Replacing side chains in a nanobody against a PTS sugar transporter subunit

The target is subunit IIA of a PTS sugar transporter from Gammaproteobacteria.

Target sequence: MLNDWLNADHIQLCDQVTDWQEAVTLSAQPLLQRGVITADYLTAIFQQHQALGPYYVLAPGIAMPHARPEEGAKALGLSLLKINQGVHFQSEDNDPVFVVVMLSAPDSSSHIDMISQLACSAAGDFA

Starting nanobody, numbered sequentially along the chain: EVQLVESGGGLVQAGGSLRLSCVASGIIVSTRSLAWYRQPPGNERDWVATIIRTRLFYADSVKGRFTVSRDNAKNTLYLQMNSLEPEDTATYYCWDTRGQIWGQGTLVTVSS

Structure prediction before any mutation:
């Protein structure tokens, strides 16, 4: 399932980023390039983070930025950004973040399924 | 206060070229993540290109034809558009991702 959604063109490595906004912006580029997400999707993530805090940083060192499908998800897709030095996402418990996985699912059931499988894979990888 | 002002749009024949400018104030262009977007008449705003530090990203529809660059002395972002097609007709905007600020836009019309 995850291997079906992620390919090498969607994986990026970098040593550092300036802040969480740059991390999210950089992680979005492969999905923007392929038309998987729109500008509104990225805007929605930024607006919700500023209003609600880092709602998508739910595990140590990992951010999974996402918005609702109707906010600009055009197709299923994932991107992965590895940041060697890490960056703070304003999470009290899970900062610094070293891996950013941007999610796109065009409907609510695919959205929930994708998040579930990512959570299971992260738990399995660390076990 | 961050302000972005686009210019350089106009009417051009298919196959022609234009260079758009986005003059910034309140930010330093060389240190920011900036993007170009376009809104075709009656349609949603589409991503065109992004510059993040030294990394450049382009939409597939413009790759090879459009080039983003900076002039740090003028605090300006450029979009060089070559081999223009009628489908490139749109209002073009620059966007500062950190401040979520849009410019007023500049209209590009490509006639066949």

All structures and binding effects here are computed predictions, not measurements.

The first mutant has R to K at position 98, in the binder's CDR3. Here's the deal: predicted binding is about the same. Lysine keeps arginine's salt bridge to target D19 and its contact with target Q21, so either positive side chain seems to serve. The starting design stays.

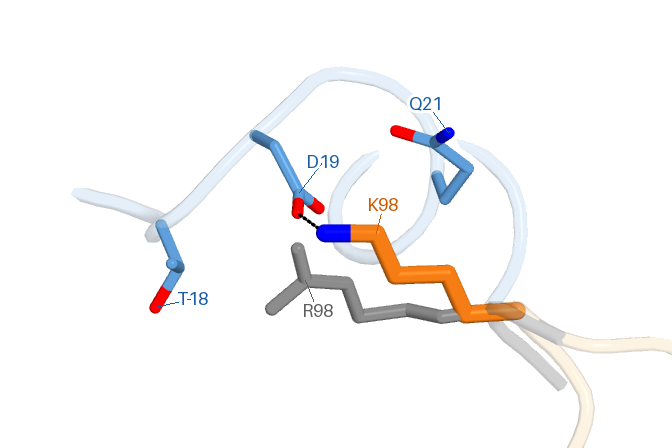
R to K at 98, with the old side chain gray, the new one orange, and target T18, D19 and Q21 blue. Dashes in these pictures mark polar contacts in a single prediction; the text goes by what most predictions agree on, which may be fewer bonds.

What F to G at position 57 does to predicted binding is reduce it sharply. The phenylalanine, in CDR2, lies against target L26 and Q29, and with glycine no reliable complex emerges. Lost contact or a looser backbone could be responsible.

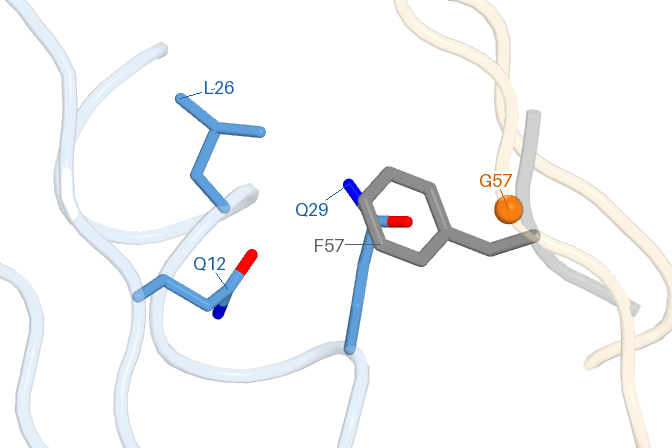
F to G at 57, near target L26 and Q29.

If the binder is given F to I at position 57, it is expected to bind far worse. The model cannot place this mutant reliably either, so being hydrophobic is apparently not enough beside target L26. F57 stays.

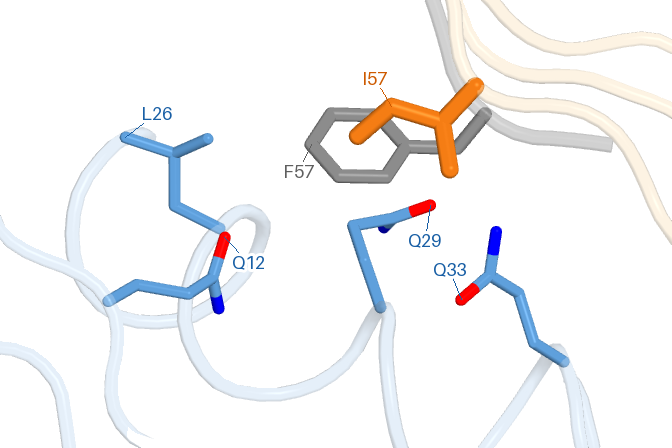
F to I at 57, near target L26, Q29 and Q33.

The way I read the prediction, combining T to V at position 50, T to Y at 97 and R to K at 98 is a large loss. No dependable binding mode remains. Valine cannot make binder T50's hydrogen bond to target Q29, and tyrosine may crowd target T25, which binder T97 touched. The lysine was harmless alone, so suspicion falls on the other two.

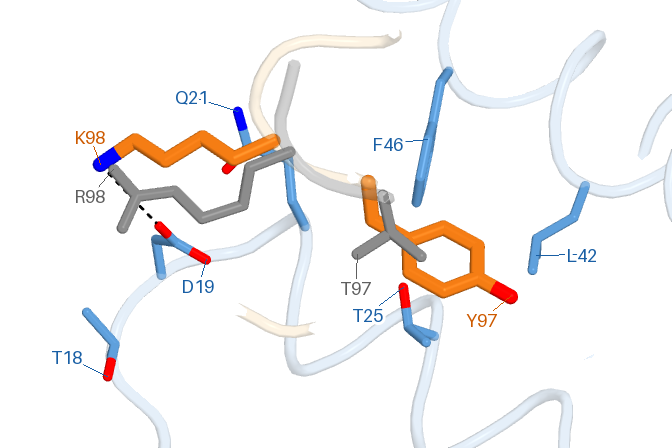
T to Y at 97 and R to K at 98, near target D19, Q21 and T25.

Here's the deal with S to K at position 33, W to N at 95 and T to V at 97: predicted binding is far worse, with no settled complex. Binder S33, in CDR1, only grazed target E22 and T25, while binder W95 and T97 met target F46 and T25 respectively. Losing tryptophan's broad surface could hurt, though no replacement is isolated.

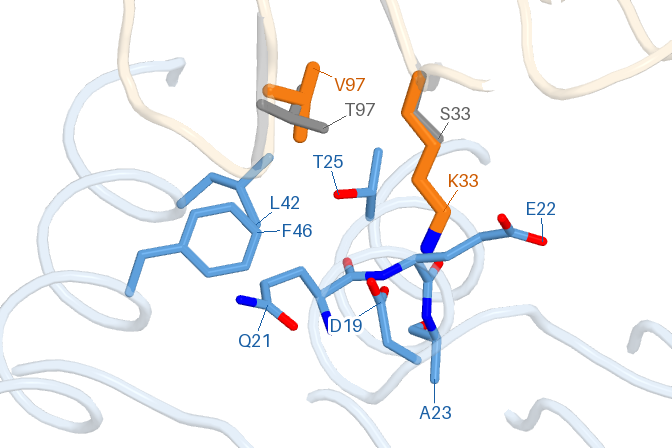
S to K at 33 and T to V at 97, laid onto the earlier pose near target E22 and T25.

What T to D at position 50, I to G at 52 and R to I at 53 do together is greatly reduce predicted binding. These CDR2 residues covered target E22, T25, L26 and Q29 and hydrogen-bonded to target Q29 and T18. The mutant has no trustworthy placement, plausibly because so much of that surface is altered. The start remains the best design so far.

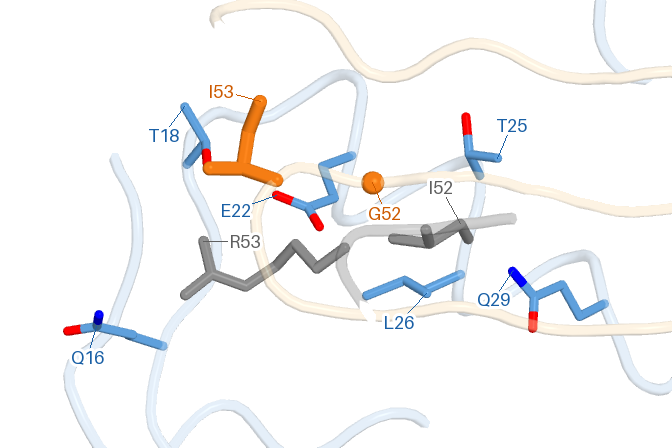
I to G at 52 and R to I at 53, near target T18, E22 and L26.

Given F to S at position 57, T to M at 97 and R to H at 98, the binder is predicted to bind better. Serine gives up the ring's contact with target L26 and only brushes Q29. Methionine rests on target T25, as threonine did, and histidine trades the salt bridge with target D19 for a hydrogen bond while still touching Q21.

Elsewhere, binder Q100 gains a hydrogen bond to target T43, while binder W47 loses target L32 and binder R53 loses its bond to target T18. The interface seems to resettle, and no single replacement can take the credit. All three carry forward into the best design so far.

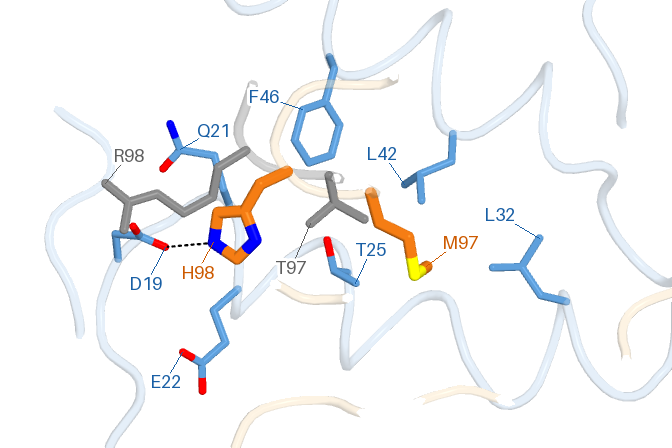
T to M at 97 and R to H at 98, near target D19, Q21 and T25.

The way I see it, H to T at position 98 is a non-event for predicted binding. Threonine loses histidine's contacts with target D19 and Q21 and merely skims target F46, suggesting those contacts are dispensable. H98 stays.

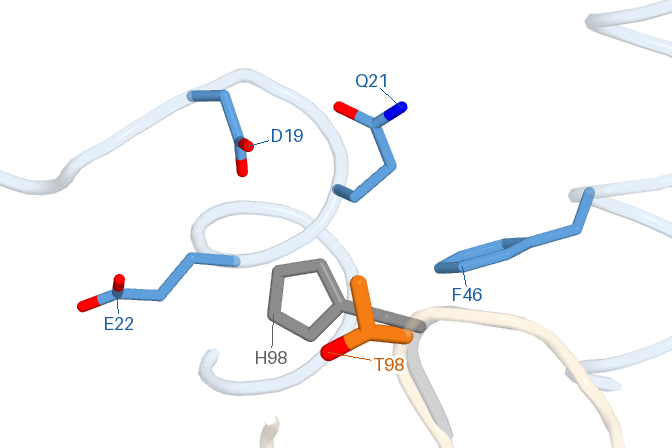
H to T at 98, near target D19, Q21 and F46.

Take I to L at position 52, R to Q at 55 and Q to L at 100: this mutant is predicted to bind worse. Position 52 shifts from target E22 and L26 to L26 and Q29. Position 55 loses its hydrogen bond to target Q12 and its contact with L26, and binder R53 stops leaning on target E22. Binder L100 still touches target T43 and F46 but cannot supply glutamine's hydrogen bonds to T43. Lost polar contacts may explain the drop, and the mutant is set aside.

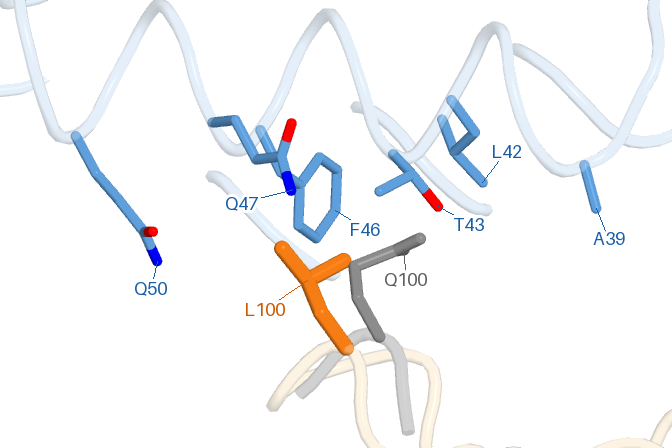
Q to L at 100, near target T43 and F46.

What R to K at position 55 and W to Y at 95 do to modelled binding is reduce it severely. In the best design so far, R55 reaches target Q12 and L26, and W95 sits against target A39 and L42. Both replacements are conservative, yet no reliable complex forms, so exact shape may matter at one or both sites.

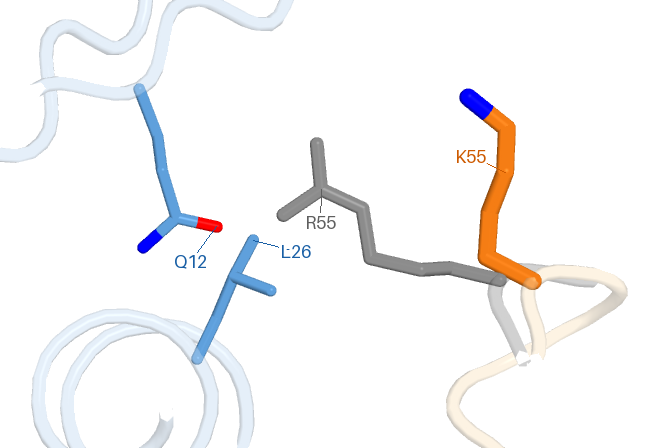
R to K at 55, laid onto the earlier pose near target Q12 and L26.

If the binder gets R to N at position 53 and M to T at 97, it is expected to bind far worse, and its placement becomes uncertain. Binder R53 made a salt bridge with target E22 and a hydrogen bond to the backbone of target Q16. Short, neutral asparagine cannot form that bridge, and threonine offers target T25 less surface than methionine. Either could contribute.

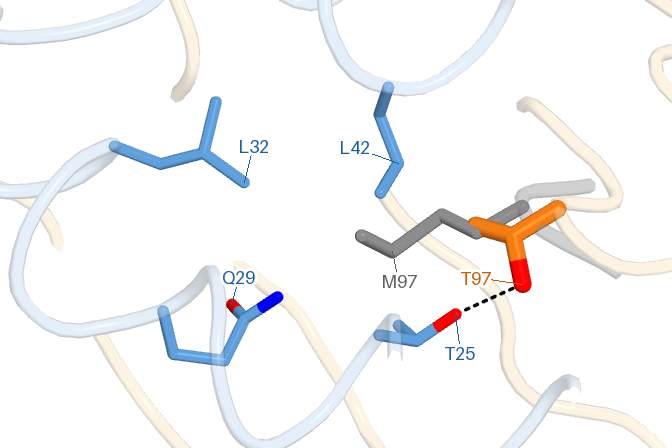
M to T at 97, near target T25 and Q29.

As I read it, S to Q at position 57 leaves predicted binding essentially unchanged. Where serine brushed target Q29, the longer glutamine hydrogen-bonds to target Q33, and binder R53 switches its bond from the target's Q16 backbone to T18. The new bond may only replace one to water. S57 stays.

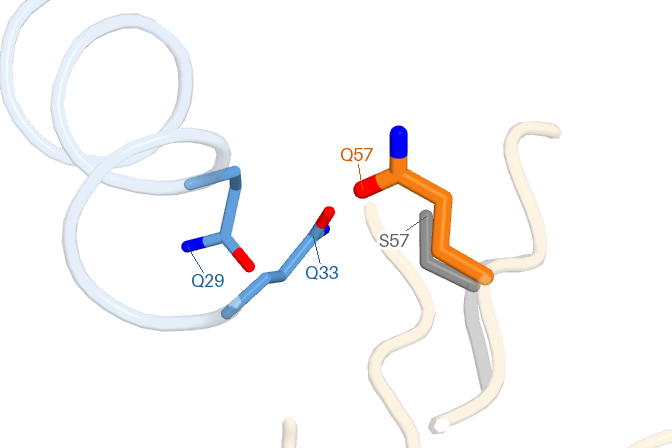
S to Q at 57, near target Q29 and Q33.

Here's the deal with S to Y at position 33, R to L at 55 and M to H at 97: expected binding is far worse, without a credible complex. Binder S33 and M97 both touched target T25, so two rings may overcrowd that spot. Leucine also cannot keep arginine's hydrogen bond to target Q12.

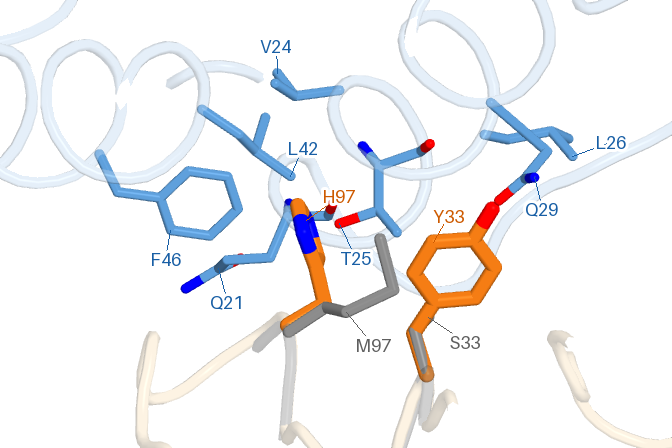
S to Y at 33 and M to H at 97, laid onto the earlier pose around target T25.

The effect of S to Q at position 33, R to I at 53 and S to G at 57 is a steep fall in predicted binding. The serines met target T25 and, faintly, Q29, while the arginine paired with target E22. With no dependable structure the cause is unclear, but isoleucine removes that charge pair, and glycine at 57 has already fared badly alone in the starting design. The best design so far is unchanged.

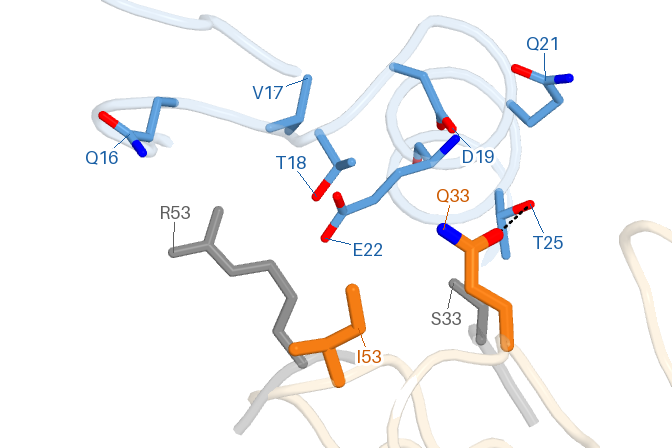
S to Q at 33 and R to I at 53, near target Q16, E22 and T25.

If the binder is given I to F at position 52, it is predicted to bind better. Phenylalanine touches target E22 and L26 just as isoleucine did, and its broad ring may cover this helix face more fully. Binder S33 takes over from T50 in hydrogen-bonding to target Q29, binder H98 settles against target D19, and binder R53 no longer lies against target E22, though their salt bridge persists. F52 carries forward.

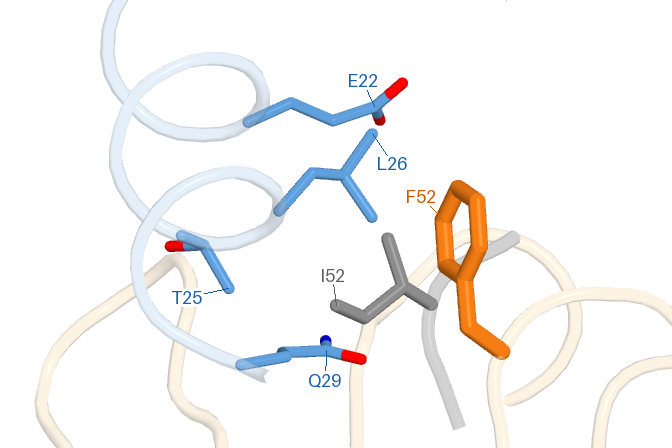
I to F at 52, near target E22 and L26.

The way I see it, R to L at position 53 with S to T at 57 is a large predicted loss. Leucine forfeits the salt bridge to target E22 and finds no lasting contact. Threonine turns a faint touch on target Q33 into a hydrogen bond, and the bond to target Q29 passes from binder S33 back to T50. The missing charge is the likelier cause, though it is not tested alone.

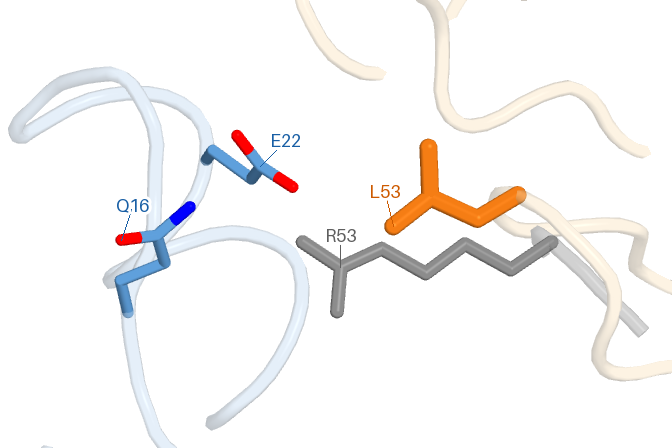
R to L at 53, near target Q16 and E22.

With Q to F at position 100, the story is far worse predicted binding and no convincing complex. Glutamine lay against target T43 and F46 and hydrogen-bonded to T43. A phenyl ring cannot make that bond and may be too bulky. Q100 stays.

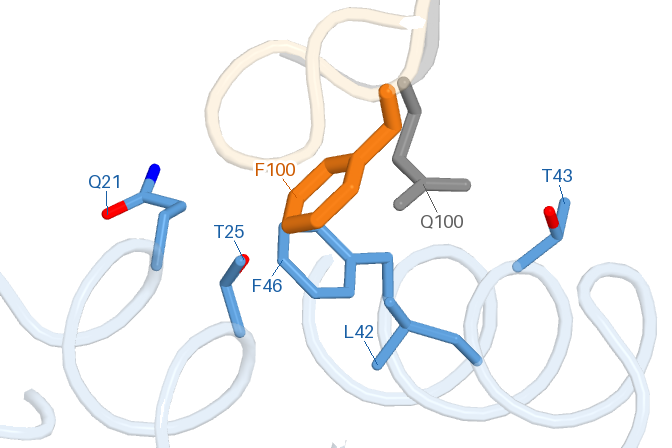
Q to F at 100, laid onto the earlier pose near target T43 and F46.

What S to Q at position 33 and Y to I at 58 do to predicted binding is improve it. Glutamine keeps serine's hydrogen bond to target Q29, adds bonds to the backbone of target E22 and L26, and nestles against target T25 and L26. Binder M97 also gains contact with target Q29. Position 58 has no steady target contact before or after, so the contacts point to the glutamine, but an indirect effect from isoleucine remains possible. Both are kept.

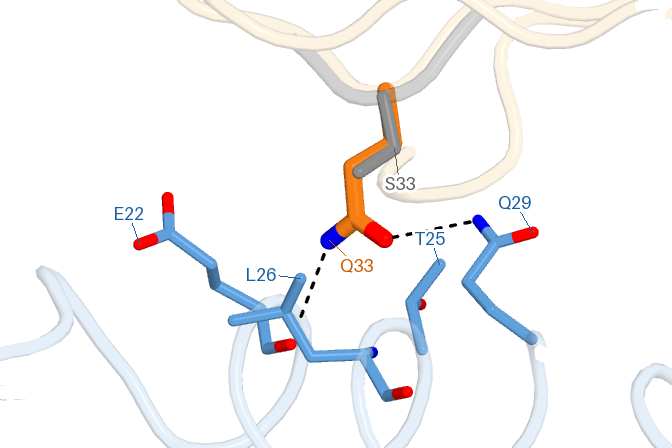
S to Q at 33, near target E22, T25, L26 and Q29.

That mutant is the best overall, with a confidently modelled interface and far better predicted binding than the start. It carries Q33, F52, S57, I58, M97 and H98.

Final sequence: EVQLVESGGGLVQAGGSLRLSCVASGIIVSTRQLAWYRQPPGNERDWVATIFRTRLSIADSVKGRFTVSRDNAKNTLYLQMNSLEPEDTATYYCWDMHGQIWGQGTLVTVSS

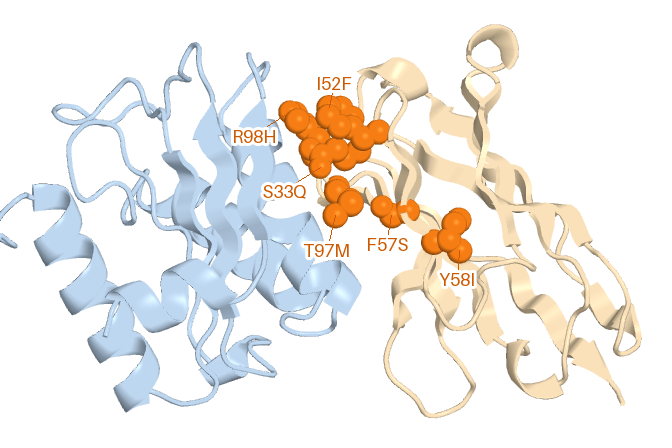
The final complex, with the target pale blue, the binder pale orange and the side chains that differ from the start as orange spheres.

The predictions favor a binder that covers the target's helical face at E22, T25, L26 and Q29. Phenylalanine at binder position 52 has the clearest support, while a hydrogen-bonding glutamine at 33 and a flexible methionine at 97 each arrive with other replacements. On the neighbouring helix, they favor keeping binder W95 against target A39 and L42, and the polar binder Q100 against target T43 and F46. The framework contributes untested contacts: binder Y37 and W102 on target A39, binder W47 on target Q33, and a salt bridge from binder E44 to target K74.

Binder position 98 accepts several polar side chains, and 57 accepts serine or glutamine in the later background. The arginines at 53 and 55 look worth keeping, since every mutant replacing either fares worse, although neither is changed alone or features among the final design's main contacts. The predictions argue against glycine or isoleucine at 57, hydrophobic replacements at 100 and, more tentatively, rings at 33 and 97 or smaller side chains at 95.